Designing a minibinder for a bacterial thioredoxin family protein

The target is a bacterial thioredoxin family protein.

Target sequence: MPAIIKIGKTAVGLFGLEAAVSKLKSLPESDTMPPAEAARKLLDIIGKKNYIPASARDLYLEALAGVWMEKHAPAGRERKRHLEIRILGPGCESCNRLEKTILSILDQKNIAADIHHVKDLDSIWRYEVFHTPALVINDEVLFAGRIPSRVKLENWIVELAEECSMPDHN

Starting binder: RNFSPEEREILREVALRSAIEYFEEAKKGGFYGPDFSPKAERERFIRLLQKRARAAGVDISYDEARDLMREALRIILALQAADNQ

Computed backbone of the complex, before any changes:
């Protein structure tokens, strides 16, 4: 029975995927293997039993890296468990307007988040942004300088909140 | 990783000049656009610093250039804050 895996937008059946993962996990270096390397090795193994178009190779590697990370997460690796929002800026009008917009979105969508407005310049540069206001959610810089539309901000917040609420494999 | 005092001065000058140039170009609106990406901007700046340091006689790694970028960012953000007053 093939494993059903999403490659880009398409669901495909991959013969021998479970066996390939098990084989790779049995290697002594599996605990330190980068996900990209694991993905390449998995692709080589399953390529003997599956047709993999050259044009889709990168999509397959991305999906296989995800499978490896799901099945072989190292101890102590953390997923974000709640939405942590940081607004970077010295308290200018646009920074305050951005904060108000985000609070409105969180309230309207009933999303719990920790919000911090980082105003200290020595703290701001550590996020490696070249412009303010900037928005950081769960340690990812989403924009710097030009504030996106409310719709785009809302879509980002909702998507990231859903990722935080996804259960770990308990 | 350990730079001589002379090498550190060269790198500080590279960071300062690059920060001022970036600030002046940003004021002209040269870096804004609908496809602007913070990650891409960071990468270009790191590579620029690496190239300029090498041209000034100090070969630095990617990670060392990223640390230098952080010094340049302190300058850029301070200039932006001062200009807004």
């Amino acid at each position: 029975m093939p494993a059903i895996i999403k490659i880009g937008k398409t669901a495909v059946g991959l013969f021998g995927l479970e066996a390939a993962v098990s084989k790779l996990k049995s290697l002594p270096e599996s605990d330190t293997m980068p996900p990209a390397e694991a993905a390449r090795k998995l692709l080589d193994i399953i390529g003997k039993k599956n047709y993999i178009p050259a044009s889709a190779r990168d999509l397959y590697l991305e999906a296989l890296a995800g499978v490896w990370m799901e099945k072989h997460a190292p101890a102590g690796r953390e997923r974000k468990r709640h939405l942590e929002i940081r607004i970077l800026g010295p308290g200018c009008e646009s920074c305050n307007r951005l904060e108000k917009t985000i609070l409105s979105i969180l309230d309207q969508k009933n999303i719990a988040a920790d919000i911090h407005h980082v105003k200290d310049l020595d703290s701001i540069w550590r996020y490696e942004v070249f412009h303010t206001p900037a928005l950081v959610i769960n340690d990812e810089v989403l924009f710097a300088g030009r504030i996106p539309s409310r719709v785009k901000l809302e879509n980002w917040i909702v998507e990231l909140a859903e990722e935080c609420s996804m259960p770990d494999h308990n | 990783r350990n730079f001589s005092p002379e090498e550190r001065e060269i790198l500080r000058e590279v960071a300062l000049r690059s920060a001022i140039e970036y600030f002046e170009e940003a004021k002209k609106g040269g870096f804004y656009g609908p496809d602007f990406s913070p990650k891409a901007e960071r990468e270009r700046f790191i590579r620029l610093l690496q190239k300029r340091a090498r041209a000034a006689g100090v070969d630095i790694s990617y990670d060392e250039a990223r640390d230098l970028m952080r010094e340049a960012l302190r300058i850029i953000l301070a200039l932006q804050a001062a200009d807004n007053q």

All structures and binding outcomes here are computed predictions, with no experiment behind them.

1. The first mutant puts histidine in place of Phe45, in the binder's second helix. Predicted binding is reduced, so the starting design remains the baseline. Phe45 rests against the target's Phe130, and with histidine the model cannot place the binder reliably. A smaller, more polar ring is probably a poorer partner for that hydrophobic side chain.

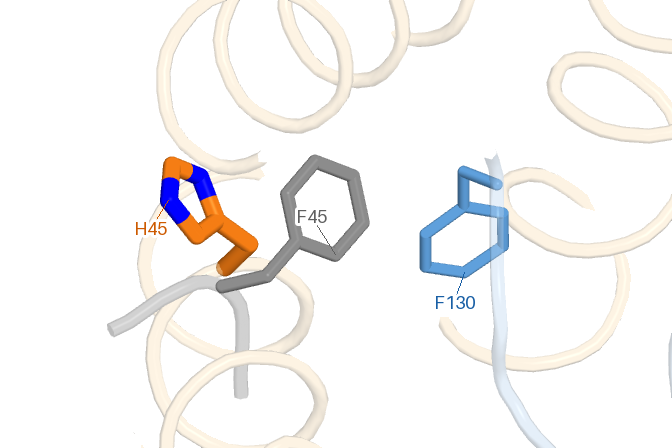
Histidine (orange) in place of the binder's Phe45 (gray), with the target's Phe130 in blue. Dashes in these pictures mark polar contacts in a single prediction; the description keeps to bonds found in a majority of the models.

2. With threonine in place of Phe45, predicted affinity falls. No dependable binding position emerges, and phenylalanine stays. Threonine is short and polar, so both results suggest that the target's Phe130 favors a large nonpolar neighbor here.

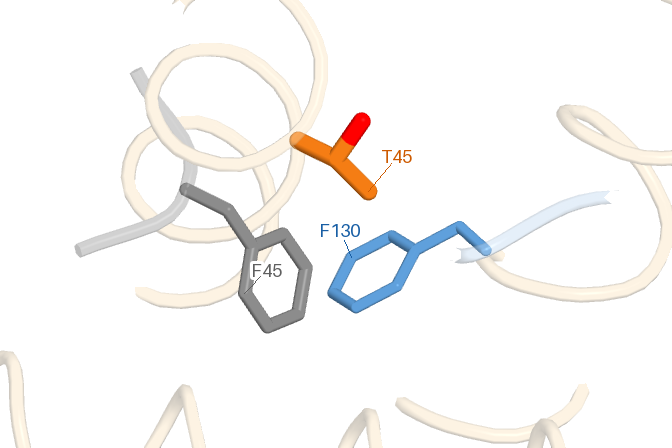
Threonine in place of Phe45, beside the target's Phe130.

3. Glutamate in place of Arg52, also in the second helix, leaves predicted binding essentially unchanged and is not kept. Neither side chain makes a lasting contact with the target, which may be why even a charge reversal is tolerated.

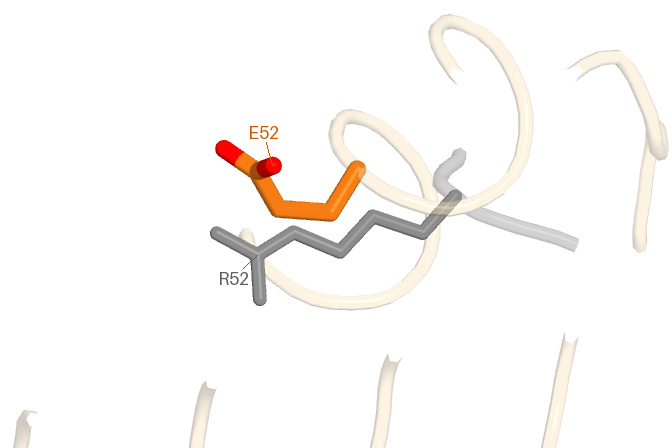
Glutamate in place of Arg52, with no target residue near enough to draw.

4. The binder's third helix receives lysine in place of Arg74. Predicted binding is improved, and this mutant becomes the baseline. Both long, positive side chains lie against the target's Trp125, so the contacts alone do not explain the gain.

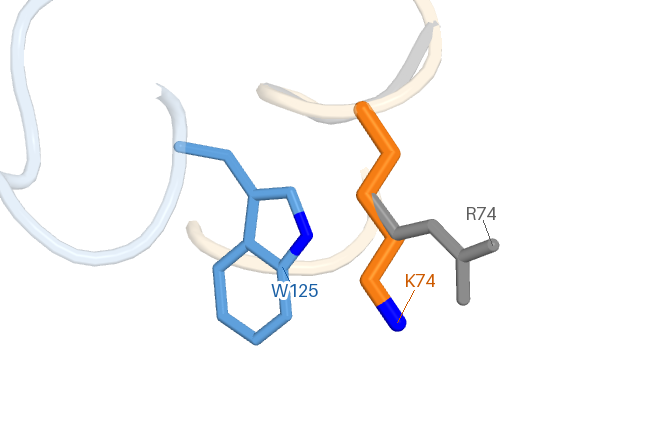
Lysine in place of Arg74, next to the target's Trp125.

5. This mutant combines phenylalanine in place of Tyr32, valine in place of Ala40, glutamate in place of Arg42 and methionine in place of Gln80. Predicted affinity falls sharply, and no convincing complex forms. In the baseline, binder positions 32 and 40 have no stable contacts, but Arg42 makes a salt bridge with the target's Glu128, and Gln80 hydrogen bonds to the target's backbone at Phe130. Glutamate could repel Glu128, and methionine lacks glutamine's amide, though neither effect is isolated.

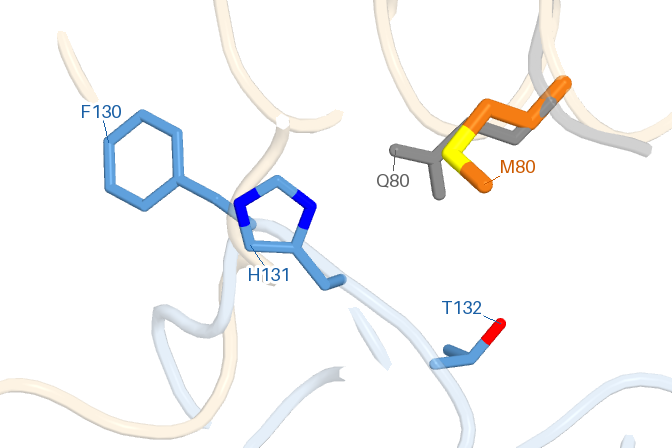
Methionine in place of Gln80, with the target's Phe130, His131 and Thr132.

6. Lysine in place of Arg70, in the third helix, makes the design less likely to bind, by the model. Both residues touch the target's Trp125, but only arginine forms a salt bridge with its Glu128, a loss that plausibly explains the result. Elsewhere, the binder's Tyr32 meets the target's Arg146, while the binder's Glu41 leaves the target's Phe130. Arginine stays.

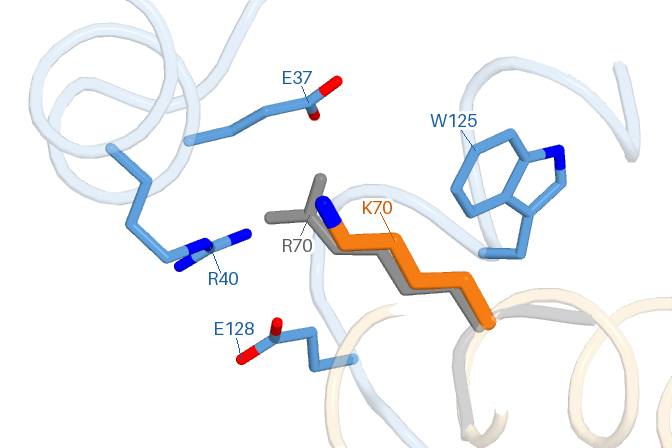
Lysine in place of Arg70, among the target's Glu37, Arg40, Trp125 and Glu128.

7. Next come leucine in place of Tyr22, leucine in place of Phe45, proline in place of Arg70 and methionine in place of Gln80. Predicted binding is greatly reduced, and the binder's placement becomes uncertain. All four original residues engage the target: Tyr22, in the first helix, touches its Phe130 and hydrogen bonds to its His131, Phe45 and Gln80 also meet Phe130, and Arg70 holds Trp125 and Glu128. Proline may distort the third helix too, but the blame cannot be divided.

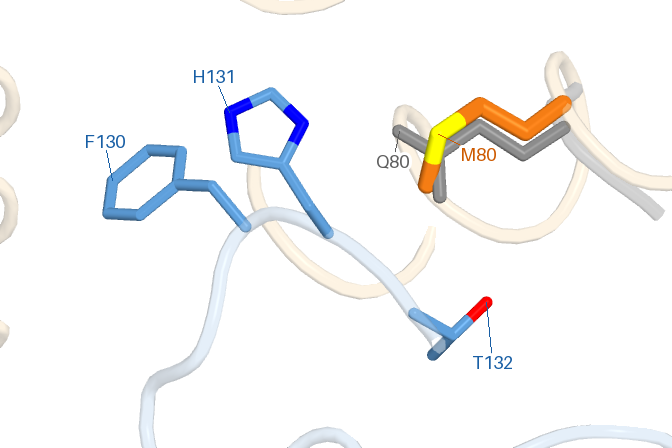
Methionine in place of Gln80, near the target's Phe130, His131 and Thr132.

8. With lysine in place of Tyr32, glutamate in place of Lys39 and arginine in place of Gln80, the design is far less likely to bind, by the model, which finds no reliable arrangement. Of the three original residues, only Gln80 has a consistent contact, its hydrogen bond to the target's Phe130 backbone. Bulky, positive arginine may fit poorly there, although the other mutations could contribute.

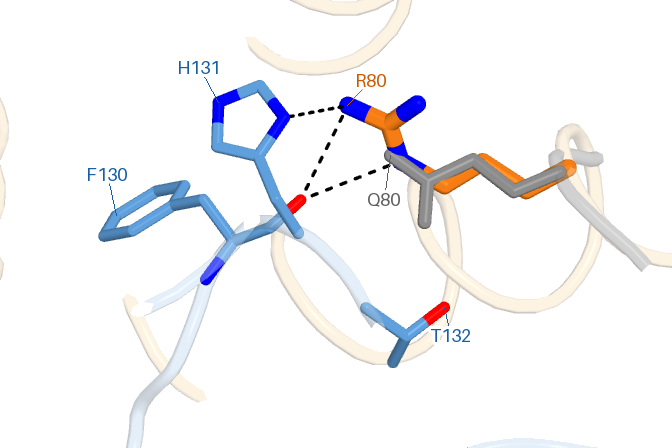
Arginine in place of Gln80, with the target's Phe130, His131 and Thr132.

9. This mutant has aspartate in place of Ser37, asparagine in place of Ala40 and glutamate in place of Leu73. Predicted affinity falls. Binder positions 37 and 40 have no regular target partner before or after. In the third helix, Leu73 touches the target's Glu128 and Phe130, whereas glutamate keeps only Phe130. The binder's Met69 also loses Glu128, its Glu41 loses Phe130, and its Arg70 trades the Glu128 salt bridge for hydrogen bonding to the target's Trp125. A new negative charge near Glu128 may unsettle the whole patch.

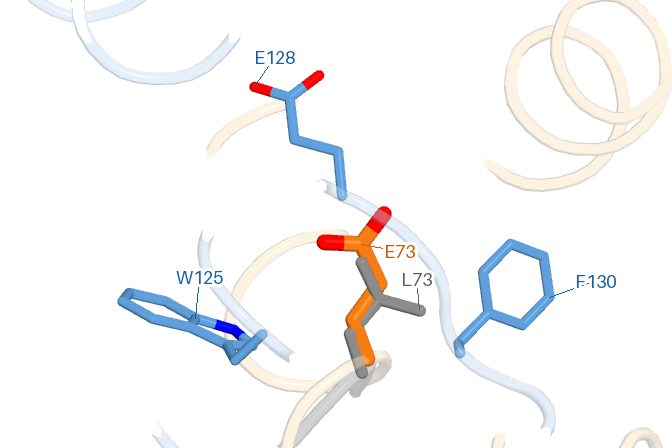
Glutamate in place of Leu73, facing the target's Trp125, Glu128 and Phe130.

10. The binder takes isoleucine in place of Phe36, arginine in place of Glu41, glutamate in place of Lys74 and glutamine in place of Leu77. Predicted binding is much reduced, with no trustworthy complex, and the baseline stands. Phe36 only grazes the target, but Glu41 contacts the target's Phe130, Lys74 its Trp125, and Leu77 its Ile124 and Trp125. Added polarity against those last two hydrophobic residues is one possible cause.

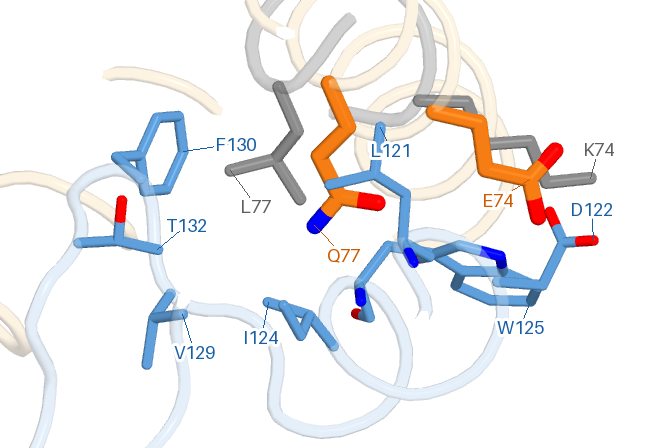
Glutamine in place of Leu77 and glutamate in place of Lys74, with target residues including Ile124 and Trp125.

11. With isoleucine in place of Leu73, predicted affinity rises, giving a new baseline. Isoleucine keeps leucine's contacts with the target's Glu128 and Phe130 and adds its Trp125. The two side chains are equal in size, so the different branching probably fits this spot better.

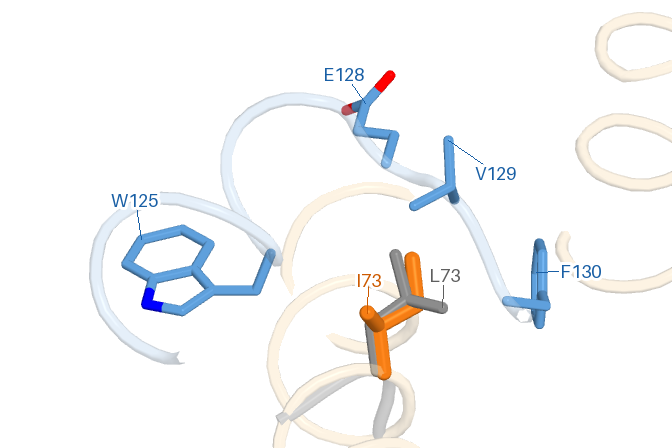
Isoleucine in place of Leu73, with the target's Trp125, Glu128, Val129 and Phe130.

12. Valine in place of Ile73 makes the design much less likely to bind, by the model. Isoleucine spans the target's Trp125, Glu128 and Phe130, while the valine mutant finds no clear binding position. Valine branches the same way but is one carbon smaller, suggesting that reach matters as well as shape. Isoleucine stays.

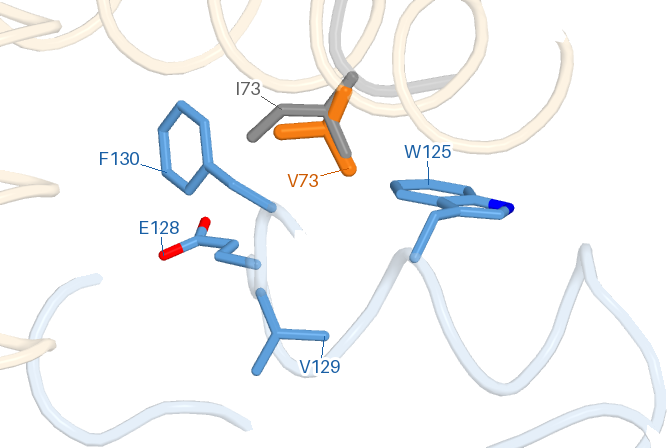
Valine in place of Ile73, with the target's Trp125, Glu128, Val129 and Phe130.

13. Next come arginine in place of Ile10, histidine in place of Tyr22 and glutamate in place of Gln80. Predicted binding is improved, and all three join the baseline. Glu80 exchanges glutamine's bond to the target's Phe130 backbone for contact with its His131 and Thr132, including hydrogen bonds to Thr132's backbone and side chain. The binder's His22 keeps Phe130 but loses His131, its Tyr32 loses an intermittent hold on His131, and position 10 remains without a stable contact. The new bonds may outweigh these losses, though Glu80 is not tested alone.

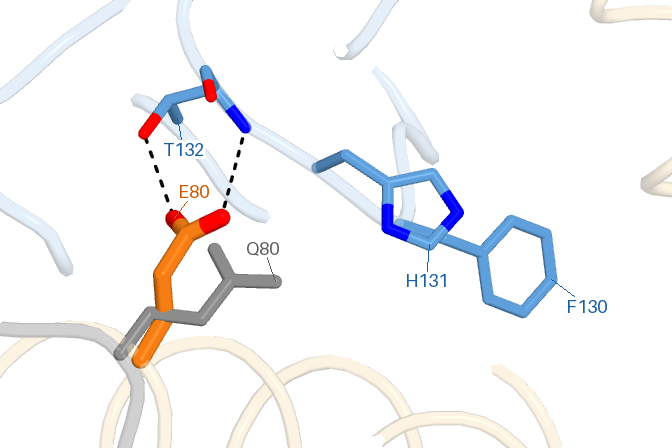
Glutamate in place of Gln80, beside the target's Phe130, His131 and Thr132.

14. With valine in place of Ile20, tyrosine in place of Phe36 and glutamine in place of Arg70, predicted binding is about the same, and none is carried forward. Binder position 20 has no firm contact either way, and Tyr36 merely brushes the target's His131 and Ala144. Gln70 stays against the target's Trp125 and replaces the salt bridge to its Glu128 with a hydrogen bond. Given the result with lysine, a polar link to Glu128 may matter more than positive charge.

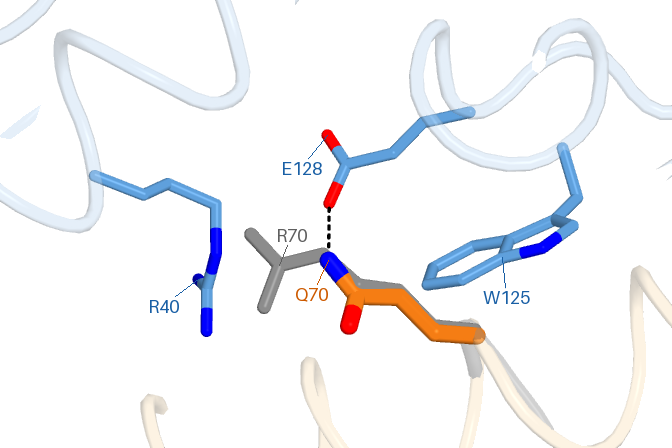
Glutamine in place of Arg70, near the target's Arg40, Trp125 and Glu128.

15. This mutant combines serine in place of Ala26, valine in place of Phe31, phenylalanine in place of Tyr32 and glutamate in place of Asp59. Predicted affinity rises, and all four are kept. In the binder's loop, Tyr32 only skims the target's Ala144, whereas Phe32 settles against its His131 and Arg146. Binder positions 26 and 31 still graze His131, and position 59 gains no contact. Dropping the hydroxyl may help the ring nestle in, but no single mutation can be credited.

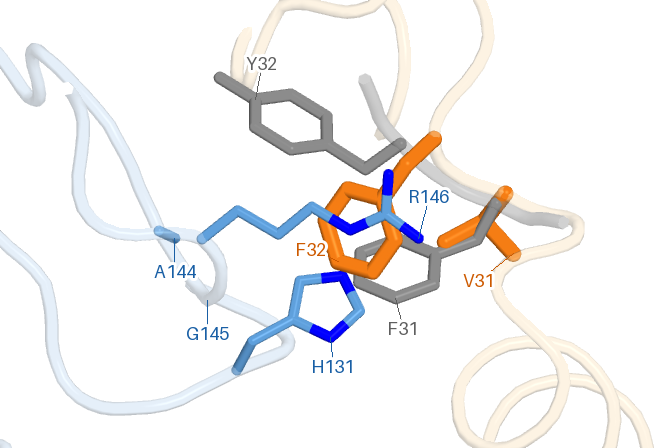
Phenylalanine in place of Tyr32 and valine in place of Phe31, with the target's His131, Ala144, Gly145 and Arg146.

This last mutant is the best overall, with predicted binding greatly improved over the start.

Final binder: RNFSPEERERLREVALRSAIEHFEESKKGGVFGPDFSPKAERERFIRLLQKRARAAGVEISYDEARDLMREAIKIILALEAADNQ

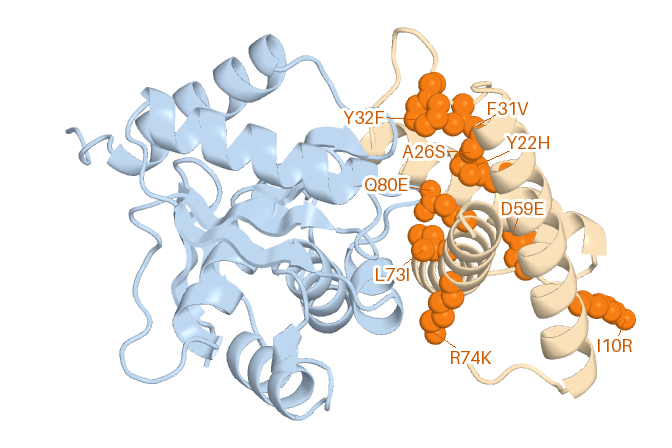
The final complex, with the target pale blue, the binder pale orange and side chains that differ from the start as orange spheres.

For this target, the predictions favor a binder that covers Phe130 and Trp125. The binder's His22, Glu41, Phe45, Met69 and Ile76 surround the first, and its Arg70, Lys74 and Leu77 lie against the second, with Ile73 touching both. Single mutations support phenylalanine at 45, isoleucine at 73 and lysine at 74.

Around this core, the model favors polar partners for the target's Glu128, supplied by the binder's Arg42 and Arg70, the latter also pairing with the target's Glu37. Less certainly, it favors glutamate at binder position 80 to hydrogen bond with the target's Thr132, and phenylalanine at 32 against the target's His131 and Arg146.

The predictions argue against smaller polar residues at binder position 45, valine at 73 and lysine at 70. Combined mutations also cast doubt on glutamate at 42, 73 or 74, proline at 70, glutamine at 77, and methionine or arginine at 80.